# Recognizing a greasy, acidic surface on a CdiI immunity protein

A surface that mixes exposed leucines and aromatic rings with carboxylates poses a double problem. A binder must cover the nonpolar parts while giving partners to the polar groups it takes out of water. Here the target is a CdiI immunity protein domain-containing protein from Micromonospora, and the binder is an antibody Fv. Every structure, and every gain, loss or tie, is computed rather than measured.

Target: MPFETLTYLAQWFHQDYDLLAPTPADLVRDFLATEEPQTVEELRRDLDQLAATDPTEEEVRALWLDHARSSYDPVQHGSSYLEWIRQIREIVAAGS

Starting design: VH: QVQLQESGPGLVKPSETLSLTCTVSGSSISRYIWHWVRQPPGKGLEGLGVINFDGETKYNSALMSRVTISKDNSKSQVSLKMSSLTAADTAVYYCARHDMRGNEAVWGQGTTVTVSS VL: DIQMTQSPSSLSASLGDRVTISCSASQGIFKFLNWYQQKPDGTVKLLIYYASKLQSGVPSRFSGSGSGTDYTLTISSLQPEDIATYYCQQSITAVLTFGGGTKLEIK

Predicted complex (target, then binder):
Amino acid sequence: MPFETLTYLAQWFHQDYDLLAPTPADLVRDFLATEEPQTVEELRRDLDQLAATDPTEEEVRALWLDHARSSYDPVQHGSSYLEWIRQIREIVAAGS
Amino acid sequence: QVQLQESGPGLVKPSETLSLTCTVSGSSISRYIWHWVRQPPGKGLEGLGVINFDGETKYNSALMSRVTISKDNSKSQVSLKMSSLTAADTAVYYCARHDMRGNEAVWGQGTTVTVSS
Amino acid sequence: DIQMTQSPSSLSASLGDRVTISCSASQGIFKFLNWYQQKPDGTVKLLIYYASKLQSGVPSRFSGSGSGTDYTLTISSLQPEDIATYYCQQSITAVLTFGGGTKLEIK
């Protein structure tokens, strides 16, 4: 499956994620601090690969919500799916 | 060092409301997630509910109509109220600090509550 | 709701034995699994967090492993001070859910 590690990150956003992390960005940081360096590098590659496809909002939505079954919907929180992916990429780049 | 100390009545009558306080030292409580857990005599641990850094709560579905958790950041206190007590509520009650990663988990000593006529 | 099934419920072992305790979740919990030790006096202490990470101050004879739904606590060489009840606990959901416990005794 393409984007397996990005899918794994999305599944960390379980039904109670918003009680357990102050912001979605903080949950991404918790993932990076908890997982092994190899997993973090796989996530970076998945994000780079996804960005190289020049995805639409709907393609990212389908990956994040439908395929990965994340409970965090960026659009319901005043953002977009493309902006959320860019934010994740920035967090990963800053945490390296 | 972070320490948690539960306090409250040791003996309470059926139908009354239990009020317990967890006093936290060595840390503010505003950054963390706080749990109440109980253990009936000879039985296992049962989570009662949680209050997060924003004051949002979630409760054990079997008990949610009877349980209220609150906090007072200025007093460094987390509180539990449980109404309509029965003998089945006799237990040791613990407060605990937890996060999603679990690496900051700290438990109090526990306080024994007996519900008896 | 996530249910945790822990086995065995009780265990007798000799000093120096390798002890293994199992914990199974009703759905995937992504390594958000803790192990606790409860001493006979009621004191509860964290041993292992995130399935396999050893809490500071915990002896290296304790280890944890697992992923998905199935997790294991191992004591590589049982010591007298390890007499306790051990609990697994999932931490992916807000309300904590514990296994039924494993009472460990020295025979």

Numbering runs sequentially along each chain. H: and L: mark the binder's heavy and light chains, and unprefixed residues belong to the target.

## The leucine patch and the adjoining loop

At the start, the heavy chain covers Leu19 and Leu20, CDR-L3 follows the loop from His14 to Asp16, and light-chain aromatics meet Tyr8 and Trp12.

If L:I92P is made, the binder is predicted to bind worse. L:Ile92, in CDR-L3, rests against His14, whereas the variant has no reliable docked structure. Proline removes a backbone NH and restricts the loop, which may spoil its fit.

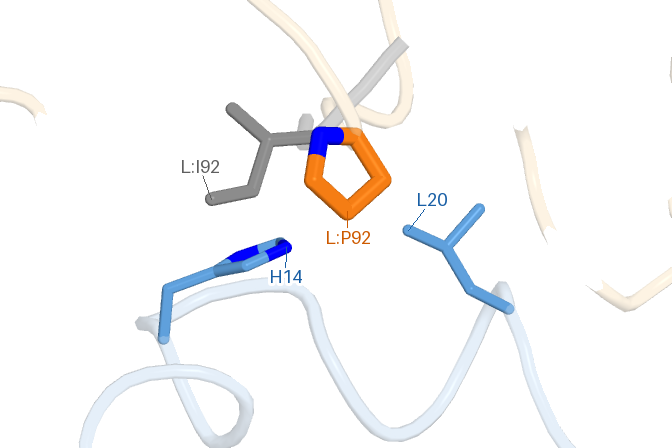
L:I92P near His14 and Leu20, with the old side chain gray, the new one orange and target residues blue. Dashes in these pictures mark polar contacts in a single prediction; the text counts only contacts that most of the models share.

Our model suggests that H:N52R greatly hinders recognition. H:Asn52, in CDR-H2, touches Leu19 and hydrogen-bonds to its backbone. With arginine the model cannot place the binder confidently, perhaps because so long a side chain overshoots a nearby partner.

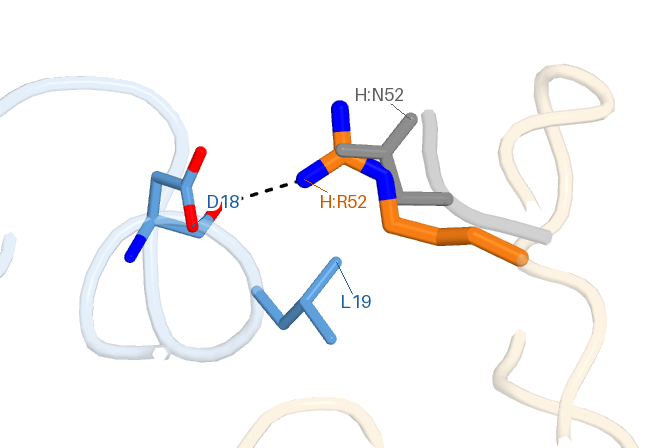
H:N52R near Asp18 and Leu19.

L:A94N is predicted to be strongly unfavorable for binding. L:Ala94, in CDR-L3, lies against Asp16 and Leu19 and makes a backbone hydrogen bond to Asp16. The variant's docking is uncertain, but a larger, polar side chain plausibly crowds this close approach.

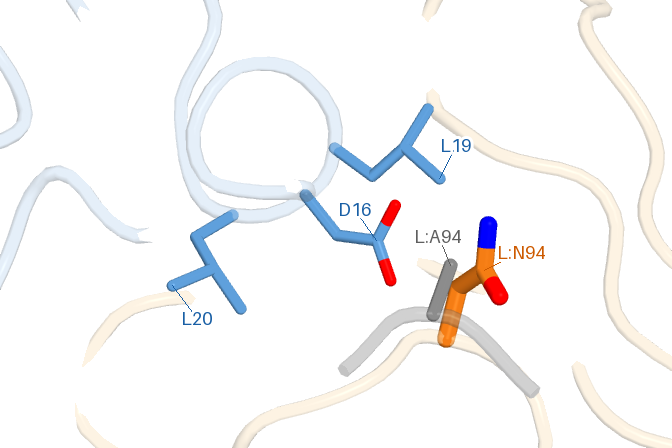
L:A94N near Asp16, Leu19 and Leu20.

The H:I33F variant's predicted affinity is far lower than that of the best design so far, still the starting one. H:Ile33, in CDR-H1, contacts Leu20, and its replacement yields no dependable complex. Phenylalanine is also nonpolar, so size or shape is the likely difficulty.

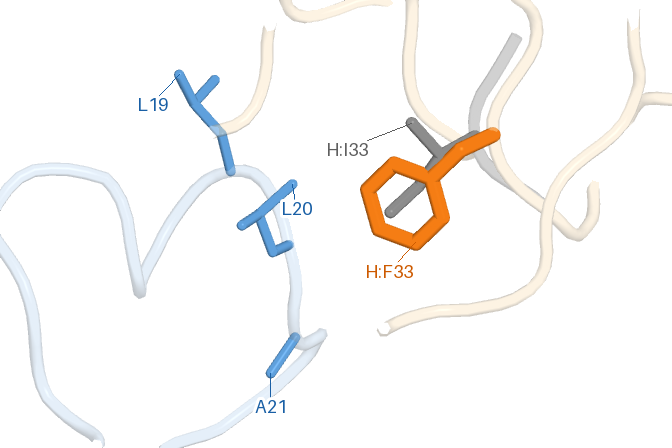
H:I33F near Leu19, Leu20 and Ala21, with the variant laid onto the earlier design's pose.

## The helical face and the edges of the site

The computed effect of H:D99N+H:R101T+L:I92L on binding is an improvement. In CDR-H3, H:Arg101 only grazes Asp30 and Thr34, while the compact threonine settles against Trp12 and Thr34. L:Leu92 keeps the His14 contact and adds a backbone hydrogen bond to it. Neither residue at H:99 touches the target steadily, though shedding a negative charge may suit an acidic surface. Elsewhere, L:Lys53 gains a salt bridge to Glu36 and H:Lys58 packs less closely with Asp16. The credit cannot be divided, and all three mutations are carried forward.

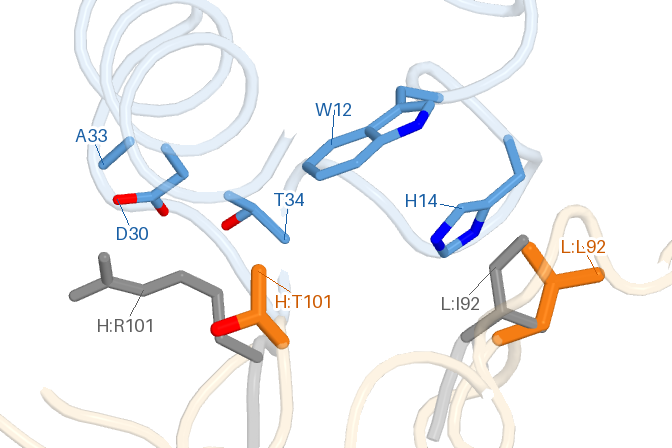
H:R101T and L:I92L near Trp12, His14, Asp30, Ala33 and Thr34.

According to the prediction, H:T101N+L:Y50I+L:K53S binds far worse than the best design so far. It replaces the threonine beside Trp12 and two CDR-L2 residues: L:Tyr50, which hydrogen-bonds to Tyr8, Trp12 and Glu35, and L:Lys53, which pairs with Glu36. No credible complex emerges. Losing the ring, its hydroxyl and the positive charge together probably leaves this face poorly matched.

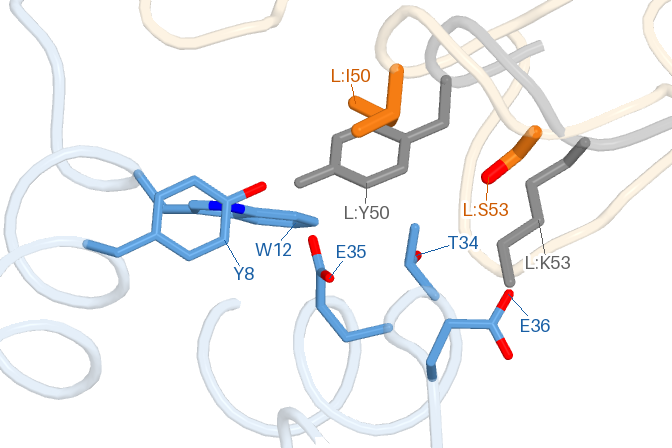
L:Y50I and L:K53S near Tyr8, Trp12, Thr34, Glu35 and Glu36.

With H:R31S+H:I33V+H:E56K, the binder is expected to bind about equally well. Position H:31 has no steady contact before or after, and valine still reaches Leu20. In CDR-H2, lysine lies against Leu19 as glutamate does, suggesting that the side chain's carbon stem matters more than its charge. The set is not kept.

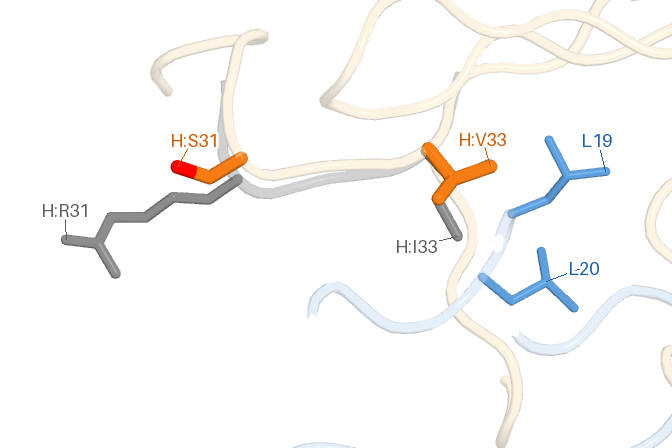
H:I33V and H:R31S, with Leu19 and Leu20.

Our model suggests that L:F30N enhances recognition. L:Phe30, in CDR-L1, leans on Gln11, which asparagine only brushes. Across the interface, H:Asn99 gains a hydrogen bond to Asp30 and H:Met100 reaches Ala21, while L:Tyr50 loses its hydrogen bonds to Tyr8 and Trp12. Removing a bulky ring at the edge may let the binder settle more favorably. The mutation is retained.

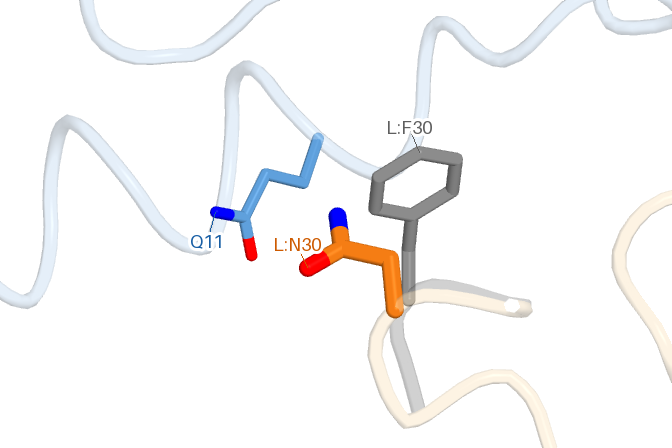
L:F30N near Gln11, with the old binder laid onto the new pose.

## Around Asp16 and Leu19

L:Y49R+L:L92R+L:A94P is strongly unfavorable for predicted binding. The framework residue L:Tyr49 contacts Trp12 and hydrogen-bonds to Glu35, whereas arginine bonds to Thr34 and the Ala33 backbone. L:Arg92 adds hydrogen bonding to His14, but L:Pro94, lacking an NH, gives up the backbone bond to Asp16. The binder shifts, losing the H:Lys58 salt bridge to Asp16 and the H:Asn52 bond to Leu19. New contacts, including a salt bridge from H:Arg31 to Asp26, apparently fail to compensate.

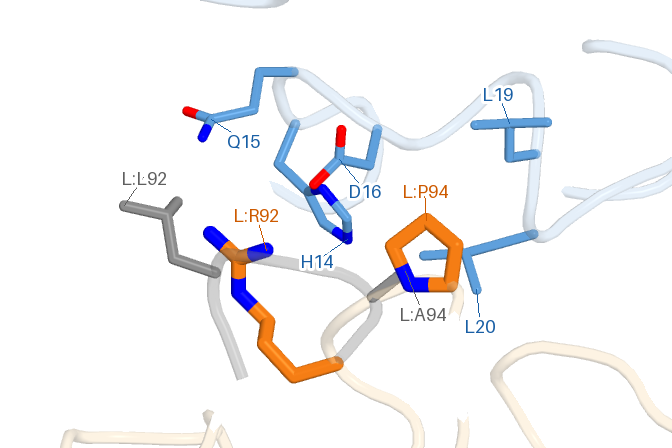
L:A94P and L:L92R near His14, Gln15, Asp16, Leu19 and Leu20.

The L:T93S variant's computed affinity is about the same as that of the best design so far. This CDR-L3 position trades threonine's contact with Gln15 for a hydrogen bond from serine to Asp16, seemingly an even exchange. Threonine stays.

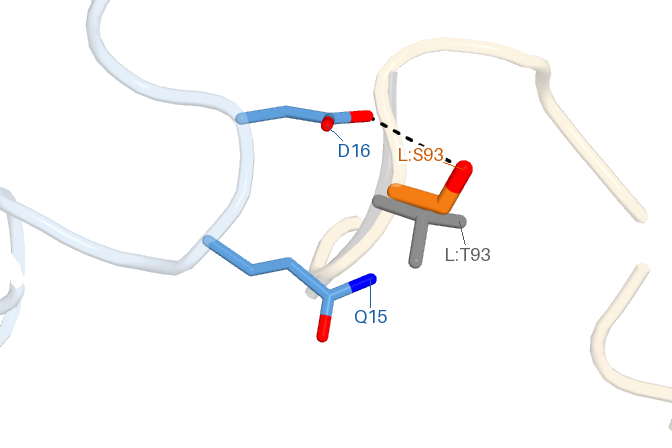
L:T93S near Gln15 and Asp16.

The predicted effect of H:V50I on binding is an improvement. In CDR-H2, valine scarcely reaches Leu19, while isoleucine, one carbon larger, makes proper contact. H:Asn52 no longer packs against that leucine but keeps its hydrogen bond. The added carbon probably fills a nonpolar gap, and the mutation is carried forward.

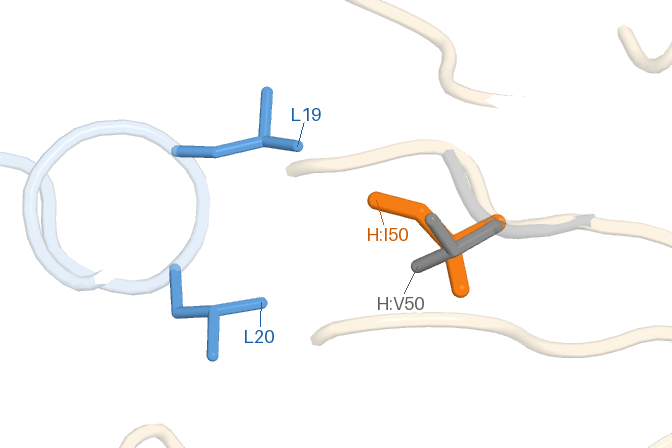
H:V50I near Leu19 and Leu20.

## CDR-H3 and the surrounding loops

According to the prediction, H:E56K+H:H98I+H:E104D binds worse than the best design so far. Position H:56 still touches Leu19, H:98 still has no steady contact, and H:104 still meets Thr34. However, H:Ile50 loses Leu19 and H:Asn99 loses Asp30, while H:Met100 gains Trp12 and His14. These indirect changes suggest a less favorable seating of CDR-H3. The set is dropped.

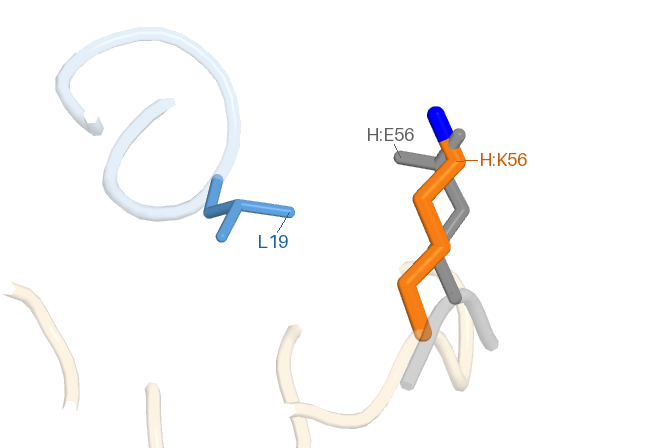
H:E56K near Leu19.

If H:N99D+H:N103F+L:K53N is made, the binder is expected to bind far worse. H:Asn99 hydrogen-bonds to Asp30, H:Asn103 does so to Thr34 and Glu35, and L:Lys53 now lies against Tyr8. None of their replacements holds a steady contact, and the backbone bond from H:Met100 to Asp30 disappears. Aspartate probably repels Asp30, and phenylalanine cannot replace an amide's hydrogen bonds, though neither effect is isolated.

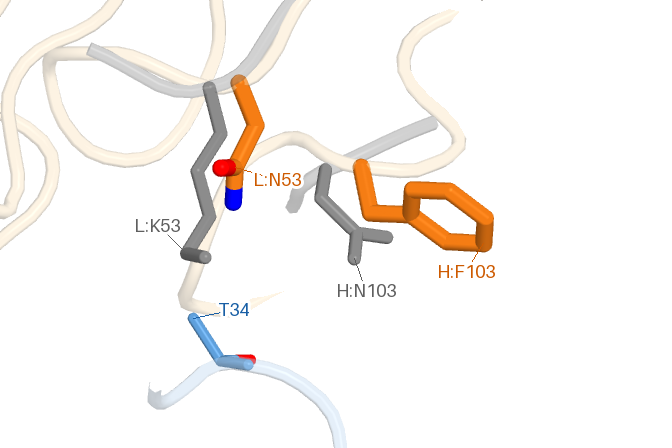
L:K53N and H:N103F, with Thr34 and the old binder laid onto the new pose.

Our model suggests that H:N52R+L:F32L+L:Y49F severely hinders recognition. It removes the asparagine bonded to the Leu19 backbone, the CDR-L1 ring spanning Gln11, Trp12 and His14, and the tyrosine hydroxyl that can bond to Glu35. The docking becomes unreliable. Since H:N52R alone causes a large predicted loss in the starting design, little can be concluded about the other two mutations.

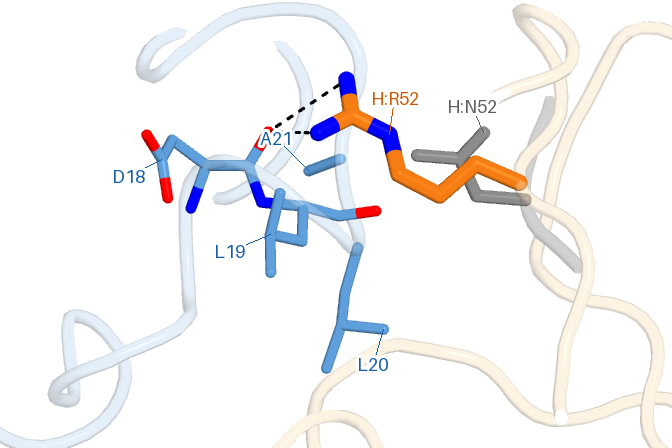
H:N52R near Asp18, Leu19, Leu20 and Ala21.

L:T93S, now in the design carrying H:V50I, is predicted to be strongly unfavorable. Threonine and serine both only skim Gln15 and Asp16, and serine's earlier hydrogen bond is absent. The contacts do not explain so large a loss, but the contrast warns against assuming that a neutral mutation stays neutral.

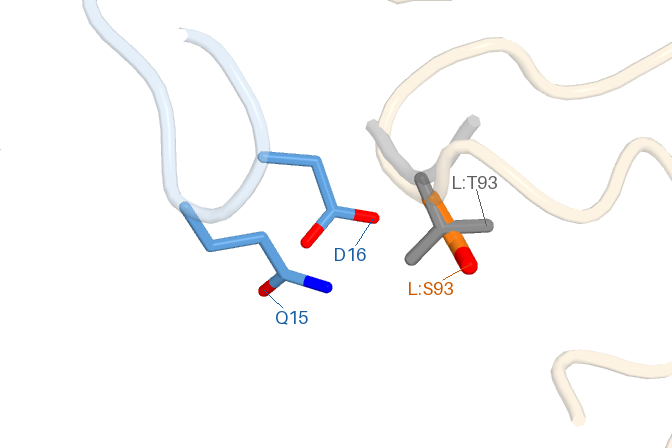
L:T93S beside Gln15 and Asp16.

The H:E104D variant's predicted affinity is far lower than that of the best design so far. Both acids touch Thr34, yet with the shorter one H:Ile50 and H:Lys58 lose Leu19, H:Asn99 loses its bond to Asp30, and H:Met100 gains Trp12 and His14. Much of this echoes the earlier triple containing H:E104D, suggesting that glutamate's length helps position CDR-H3.

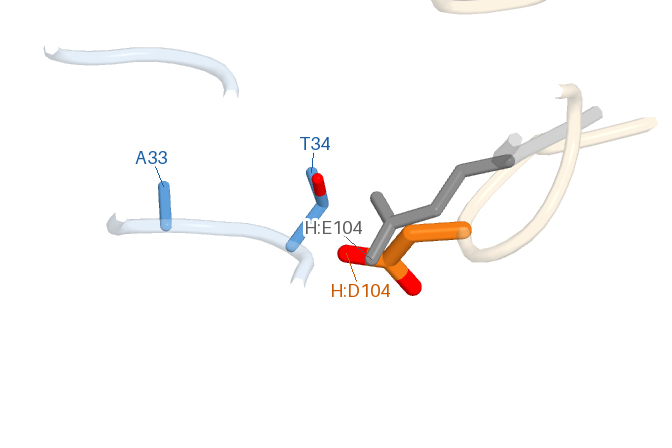
H:E104D near Ala33 and Thr34.

## What the target asks of a binder

The best design overall carries H:V50I+H:D99N+H:R101T+L:F30N+L:I92L. It is predicted to bind far better than the start, with a confidently modelled interface.

Final design: VH: QVQLQESGPGLVKPSETLSLTCTVSGSSISRYIWHWVRQPPGKGLEGLGIINFDGETKYNSALMSRVTISKDNSKSQVSLKMSSLTAADTAVYYCARHNMTGNEAVWGQGTTVTVSS VL: DIQMTQSPSSLSASLGDRVTISCSASQGINKFLNWYQQKPDGTVKLLIYYASKLQSGVPSRFSGSGSGTDYTLTISSLQPEDIATYYCQQSLTAVLTFGGGTKLEIK

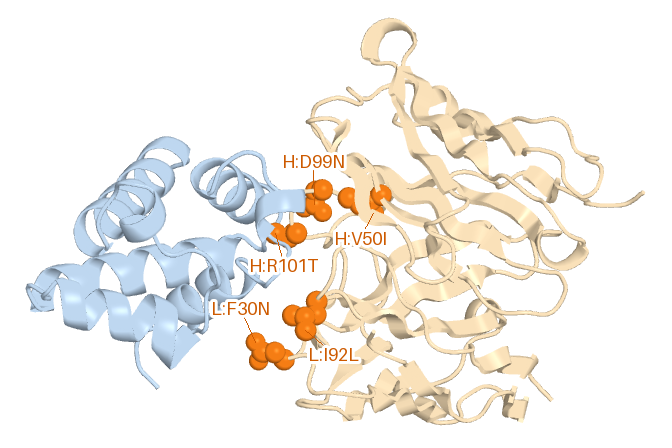
The final complex, with the target pale blue, the binder pale orange and side chains that differ from the start as orange spheres.

The predictions favor closely fitted nonpolar cover for the stretch from Leu19 to Pro22, supplied by H:Ile33, H:Ile50, H:Phe53 and H:Met100. Short side chains suit the places where backbone is recognized: H:Asn52 at Leu19 and L:Ala94 at Asp16, with H:Lys58 providing the countercharge. L:Leu92 holds His14.

On the helical face, the favored design surrounds Trp12 with L:Phe32, L:Tyr49, L:Tyr50 and the small H:Thr101. It meets Asp30 and Glu35 with neutral hydrogen-bond donors at H:Asn99, H:Asn103 and L:Tyr49, and prefers asparagine to phenylalanine at the L:30 edge.

The predictions argue against bulk at H:33, arginine at H:52, proline at L:92 and asparagine at L:94. They also caution against conservative-looking trims at H:104 and L:93, which can be costly even when the local contacts look unchanged.